Substitutions in a nanobody designed against a DNA ligase BRCT domain

The target is the BRCT domain of DNA ligase from Acinetobacter baylyi.

Target sequence: PTRQPLNGESWVVTGTLETMGRDEATQRLQALGARVSGSVSSKTKCVVAGEKAGSKLDKAEKLQIRVMNEQEFLAFLAQYSA

Starting nanobody, numbered sequentially rather than by an antibody scheme: QVQLVESGGGSVQAGGSLRLSCAASGNTDILATMGWFRQAPGKEREGVAALSIFIGTQYYADSVKGRFTVSLDNAKNTVYLQMNSLKPEDTALYYCAASNLGAFDRVLRRSRYAYWGQGTQVTVSA

Structure prediction before any mutation:
């Protein structure tokens, strides 16, 4: 699409997701224009955290980065898939 | 920086109703969960109700289920707590709380919340 609602945003996917793999989550975010990074930084817009997210979730908490669980991520994606 | 301001507290007789409001301002883009906690004298602060900003799922302490309703007005960044059938044991200082963390397990645990209001007093007389 010519417009990308997440263009310019850095996202992180971490932990184990139940409904999709991390590669699929990455692809869906990239299709919306996001960059998906392997590490959390102060420039990260949002983290999608599945089970056993570990130190990346801790870092997102300390840096006050928004974190979605998988169900919240699916709802977020649905607003663009209609 | 996120600021939370509660309103709507007061005194009411048992059986009555009150509606609390909490307006969020500042960097609200980082928020994922909002909720209400309360602290009665001599007791620990306990979770009352919470919801996910993304999916609207509501969570309640057993002691308030069926009597309290939490809701959100996203356009106003305001969360509400409708308290019906109030009992004297509901008397407490009620705090609004917010988190950058989504609705994971233990969403009613105070350790999940980084942002707090100053509280609004609710007093329920027999």

Every structure and outcome here is computed, and nothing comes from a measurement.

What happens with Ile55Leu, at a CDR2 position where the binder's isoleucine rests against Gln71 and Glu72 on a target helix?

Result: Predicted binding is essentially unchanged, and the starting design remains the baseline, the best so far, on which the next candidate is built. Leucine touches the same residues, which suggests that the exact branching of this hydrocarbon side chain matters little.

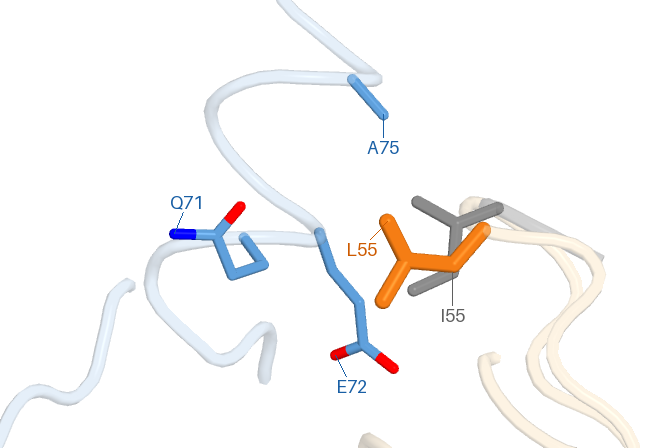
Ile55Leu is shown with the old side chain in gray, the new one in orange, and target Gln71, Glu72 and Ala75 in blue. These views use one predicted model apiece and draw its polar contacts as dashes; the description keeps to bonds found in a majority of the models.

How does Ser52Phe fare, replacing a CDR2 serine that hydrogen-bonds to target Glu72?

Result: This candidate comes out behind in the prediction. Phenylalanine only grazes Glu72, and binder Leu31 loses its backbone hydrogen bond to target Arg66. The ring has no hydroxyl to offer the carboxylate, and it apparently gains too little packing to compensate.

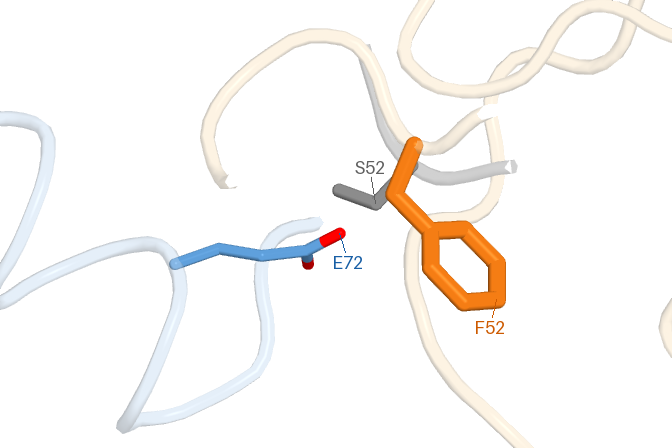
Ser52Phe is shown beside target Glu72.

What about Asn100Thr in CDR3? The asparagine lies against target Gln64 and Ile65, hydrogen-bonds to the Ile65 backbone, and pairs backbone to backbone with Val67.

Result: The substitution is predicted to improve binding and enters the baseline. Threonine keeps both hydrogen bonds and the Gln64 contact, though it no longer packs against Ile65. Its branched side chain tends to favor an extended backbone, which may suit pairing with this target loop.

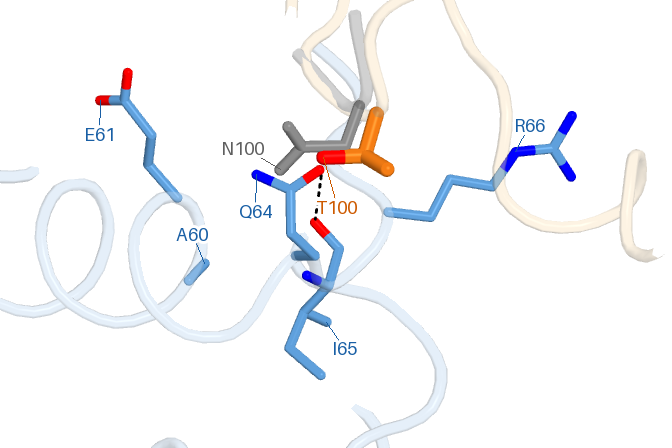
Asn100Thr appears with target Ala60, Glu61, Gln64, Ile65 and Arg66.

What does Ile55Thr do, exchanging the CDR2 isoleucine that touches target Gln71 and Glu72 for a smaller, polar residue?

Result: The candidate is superior by the score, so Thr55 is carried forward with Thr100. Threonine leaves Gln71 but stays against Glu72, and binder Ser52 now packs against that glutamate too. A compact polar side chain probably suits this polar helix surface better than isoleucine or leucine.

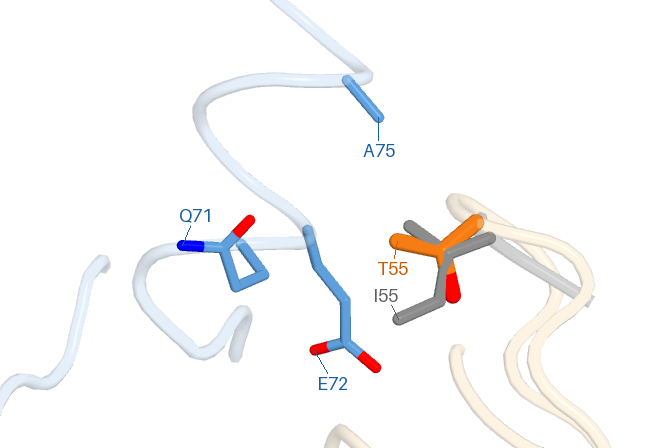
Ile55Thr is drawn with target Gln71, Glu72 and Ala75.

How does Phe54Tyr compare, adding a hydroxyl to the CDR2 ring that lies across target Arg66, Met68 and Glu72?

Result: Predicted binding is reduced, and Phe54 stays. Tyrosine preserves the packing and adds a hydrogen bond to Arg66, but the bond between that arginine and the backbone of binder Leu31 disappears. The hydroxyl may compete for the arginine, so that a new interaction comes at the expense of an existing one.

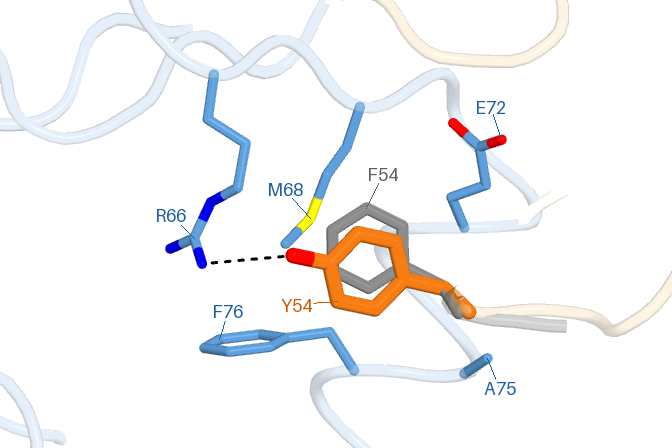
Phe54Tyr is shown among target Arg66, Met68, Glu72, Ala75 and Phe76.

What follows from Gly102Arg/Tyr115Asn in CDR3? The glycine shares a backbone hydrogen bond with target Val67, while the tyrosine leans on target Gln64 and hydrogen-bonds to it.

Result: The pair comes out far behind in the prediction. The nanobody cannot be placed reliably on the target, so there are no new contacts to interpret. Arginine may be too large where the backbones meet, but this candidate cannot separate that effect from the loss of the tyrosine.

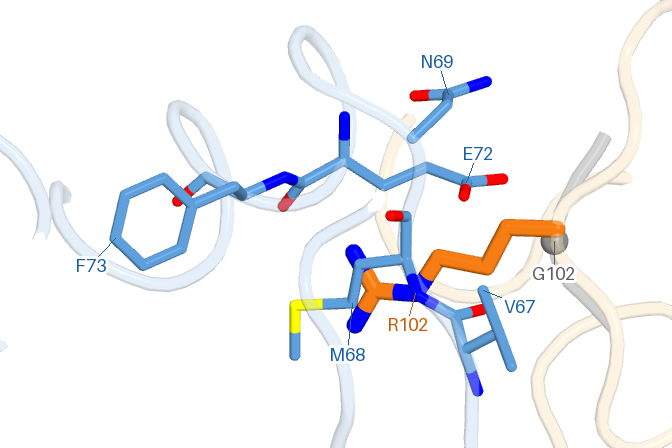
Gly102Arg is laid onto the baseline's pose, with target Val67, Met68, Asn69, Glu72 and Phe73.

Where does Ile30Arg/Gln58Thr land? In the binder, Ile30 of CDR1 just brushes target Gln64 and Arg66, and Gln58 of CDR2 has no lasting contact with the target.

Result: It comes out about level with the baseline and is not kept. Arg30 is as marginal as the isoleucine was, and Thr58 finds no regular partner. Binder Asp29 gains a salt bridge to target Lys45, with no evident net benefit, perhaps because water competes well for charges at the edge of an interface.

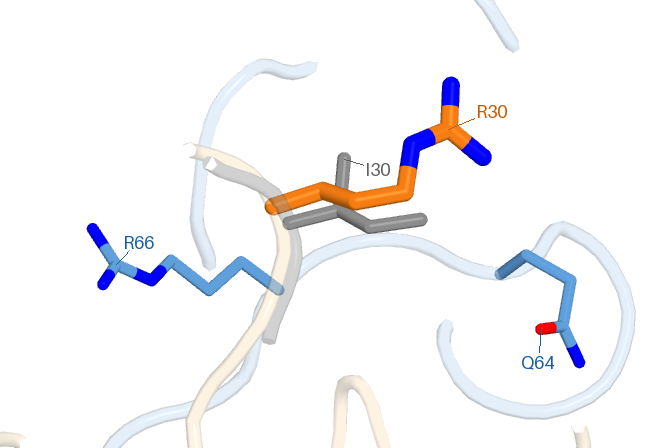
Ile30Arg appears beside target Gln64 and Arg66.

What is the effect of Ala32Pro/Tyr115Glu? The CDR1 alanine makes glancing contact with target Arg66 and Val67, and the CDR3 tyrosine both packs against and hydrogen-bonds to target Gln64.

Result: Together they are predicted to impair binding severely, and no dependable arrangement of the complex emerges. Proline could distort CDR1, while glutamate removes an aromatic surface and adds a negative charge. Either substitution, or both, could be responsible.

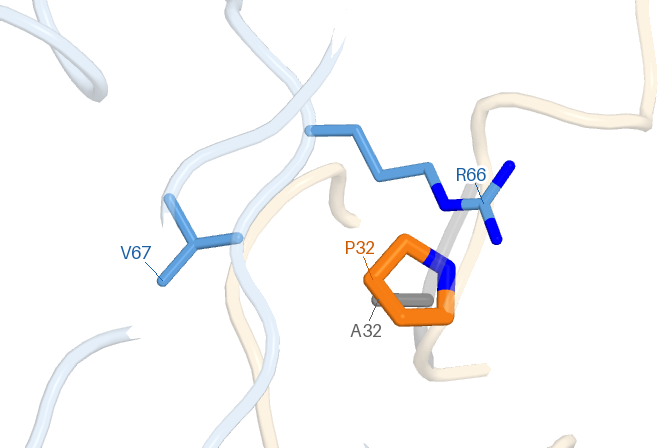
Ala32Pro is drawn with target Arg66 and Val67.

What about Asp29Leu/Ala103Tyr, at two binder positions that hydrogen-bond through their backbones? Asp29 in CDR1 engages target Arg66, and Ala103 in CDR3 engages target Asn69 and Glu72.

Result: This candidate is far inferior by the score. The backbone bonds all survive, although binder Ser52 no longer packs against Glu72. A bulky tyrosine might disturb that area, but the contacts do not explain so large a drop, and neither substitution can be singled out.

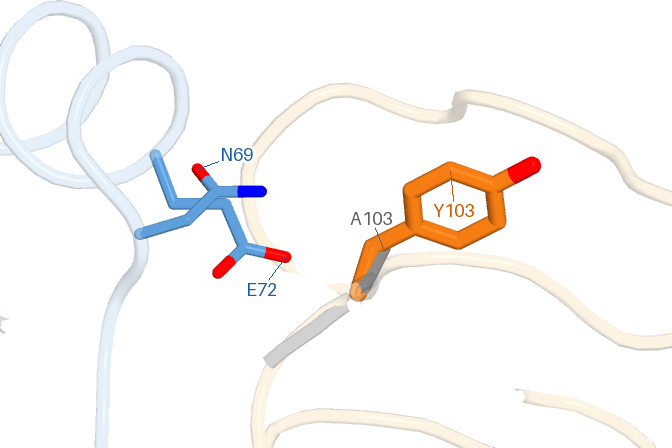
Ala103Tyr is shown with target Asn69 and Glu72.

How does Gly102Tyr fare on its own, putting a ring on the CDR3 residue whose backbone pairs with target Val67?

Result: Predicted binding is greatly reduced, and the nanobody's position on the target becomes uncertain. Here the effect belongs to position 102 alone. The likely reason is that the chains approach too closely to admit a large side chain, though glycine's unusual backbone freedom may also matter.

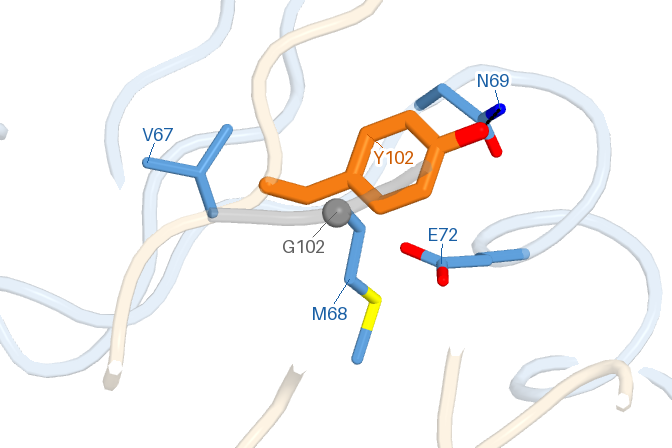
Gly102Tyr appears with target Val67, Met68, Asn69 and Glu72.

What happens with Thr55Arg, which places a long, positive side chain where the CDR2 threonine meets target Glu72?

Result: The substitution is expected to hurt a great deal, so threonine stays. Arginine forms no salt bridge with Glu72, nor any persistent target contact. The nanobody shifts, and its Leu31 loses the backbone bond to target Arg66. Considering the isoleucine, leucine and threonine already seen here, a compact fit seems to count for more than opposite charge.

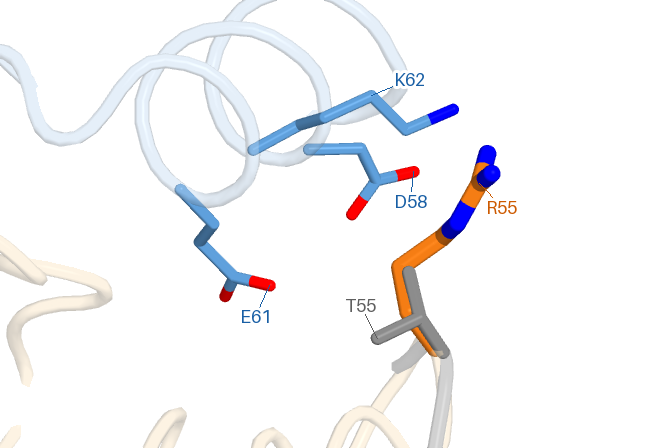
Thr55Arg is shown with the old binder laid onto the new pose, alongside target Asp58, Glu61 and Lys62.

What does Asp29Ser do, removing the charge from a CDR1 residue whose backbone hydrogen-bonds to target Arg66?

Result: Predicted binding is about the same, and the baseline keeps Asp29. Serine makes the same bond, as leucine did earlier. Because that interaction uses the main chain, it probably has little need of the aspartate's charge.

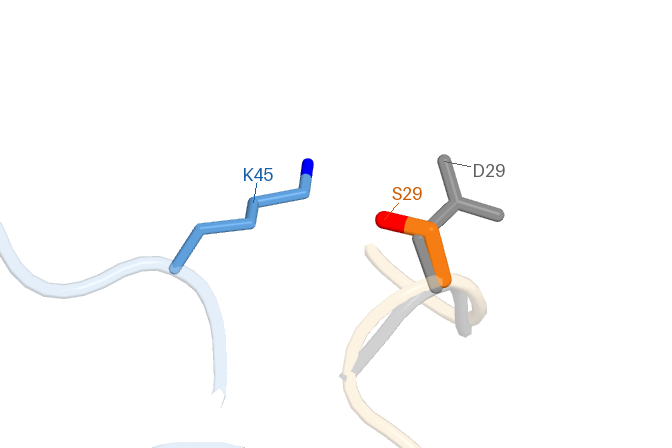
Asp29Ser is drawn near target Lys45.

How does Asp105Arg/Arg106Gly compare, changing neighboring CDR3 residues that have no consistent contact with the target?

Result: The pair comes out ahead in the prediction, and both substitutions join the baseline. Neither new residue settles against the target, but nearby binder Phe104 gains packing against target Met68. The effect is plausibly indirect, with a relocated charge or a more flexible loop letting the ring seat better. How much each substitution contributes is unknown.

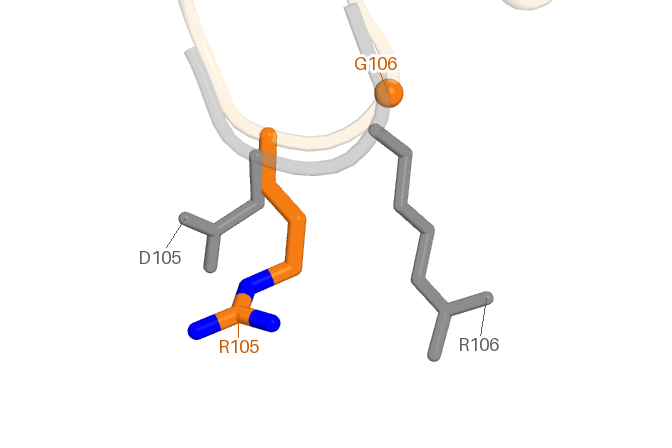
Asp105Arg/Arg106Gly is shown with no target residue near enough to draw.

What follows from Leu101Glu, at a CDR3 leucine that nestles against target Glu61 and Val67?

Result: It is predicted to impair binding and is set aside. The leucine's packing is gone, and the new carboxylate sits close to the negative charge of Glu61. Repulsion and the loss of nonpolar contact probably both contribute.

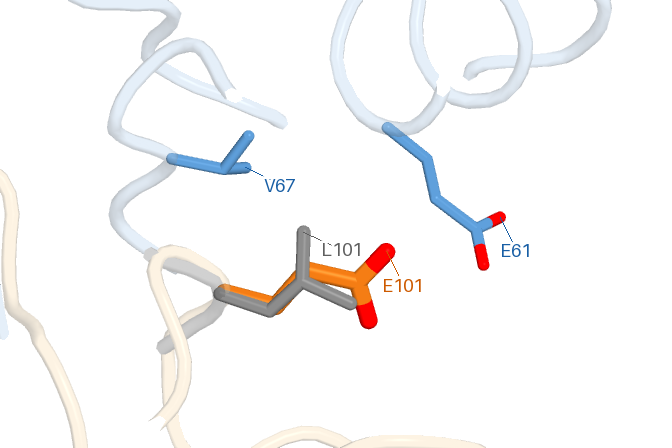
Leu101Glu appears with target Glu61 and Val67.

What about Gly102Ser, which adds a small side chain where the CDR3 backbone hydrogen-bonds to that of target Val67?

Result: The candidate is inferior by the score, and glycine remains. Serine keeps the backbone bond and presses against target Val67, Met68 and Asn69, but binder Phe104 loses its packing with target Ala49, Val67 and Met68. Even a small side chain seems to crowd out the ring, consistent with the larger setbacks for candidates carrying tyrosine or arginine here.

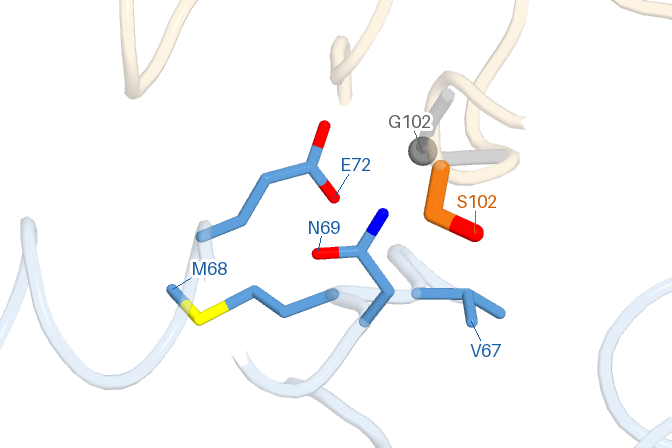
Gly102Ser is shown among target Val67, Met68, Asn69 and Glu72.

What is the effect of Leu31Val, shortening a CDR1 residue that holds target Arg66 through a backbone hydrogen bond?

Result: It is expected neither to help nor to hurt appreciably, and Leu31 is retained. Valine preserves the bond, suggesting that backbone placement matters more here than the choice between these nonpolar side chains.

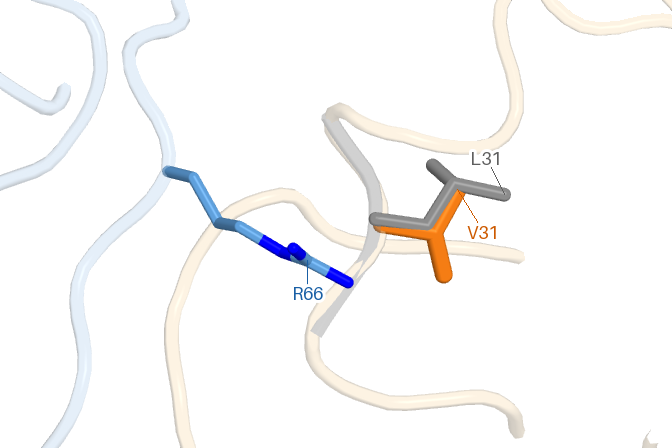
Leu31Val is drawn beside target Arg66.

Where does Ser111Gly land, removing the side chain of a CDR3 serine that only skims target Glu61?

Result: The prediction puts it roughly even with the baseline, which keeps Ser111. Glycine's contact with Glu61 is just as faint, so the serine side chain probably contributes little to the interface.

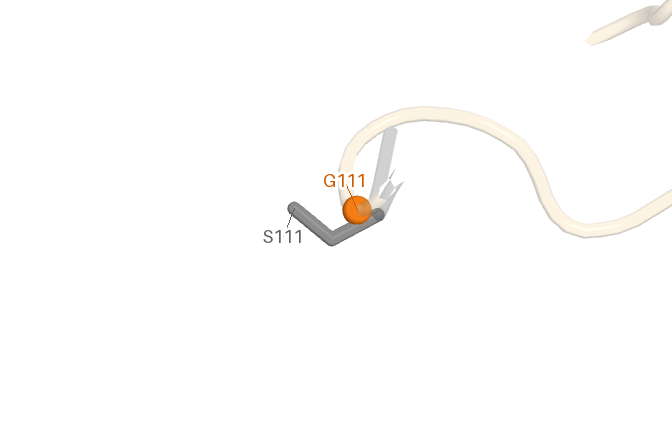
Ser111Gly is shown with no target residue within drawing distance.

Which design is the best overall? It is the one carrying Ile55Thr/Asn100Thr/Asp105Arg/Arg106Gly, which comes out far ahead of the starting nanobody in the prediction and has a confidently modelled interface.

Final sequence: QVQLVESGGGSVQAGGSLRLSCAASGNTDILATMGWFRQAPGKEREGVAALSIFTGTQYYADSVKGRFTVSLDNAKNTVYLQMNSLKPEDTALYYCAASTLGAFRGVLRRSRYAYWGQGTQVTVSA

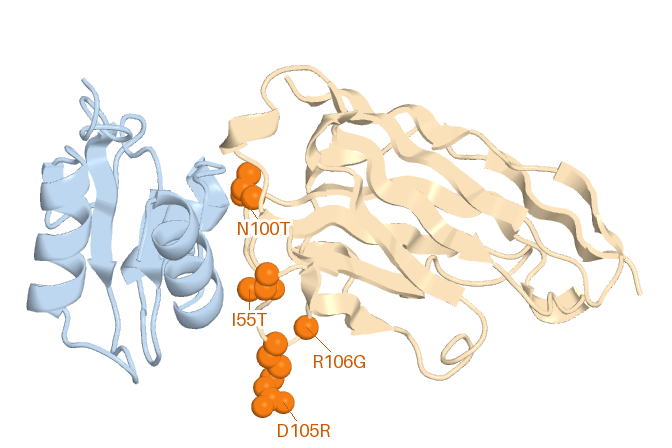
The whole final complex is shown with the target in pale blue, the binder in pale orange, and side chains that differ from the start as orange spheres.

What does this target want from a binder? The predictions favor backbone hydrogen bonds along the target loop from Arg66 to Asn69. Binder Thr100 and Gly102 pair with target Val67, binder Ala103 bonds to target Asn69 and nearby Glu72, and binder Asp29 and Leu31 hold target Arg66. Threonine is preferred to asparagine at binder position 100, and glycine to everything tried at 102, whereas 29 tolerates serine and 31 valine.

Around those bonds, the predictions favor nonpolar packing: binder Phe54 on target Arg66, Met68 and Glu72, binder Leu101 on target Glu61 and Val67, and binder Phe104 on target Ala49, Val67, Met68 and Asn69. The binder's Arg105 and Gly106 together may support that last ring indirectly. Facing target Glu72, small hydroxyl-bearing residues do best, with serine at binder position 52 and threonine at 55.

In the binder, the predictions argue against a side chain at 102, a bulky ring at 52, arginine at 55, a negative charge at 101 and a hydroxyl on Phe54. Substitutions at Ala32, Ala103 and Tyr115, along with Asp29Leu, deserve caution, though they were tried only in pairs. Above all, the predictions favor preserving the backbone bonds and the seating of the aromatic rings over adding contacts that displace them.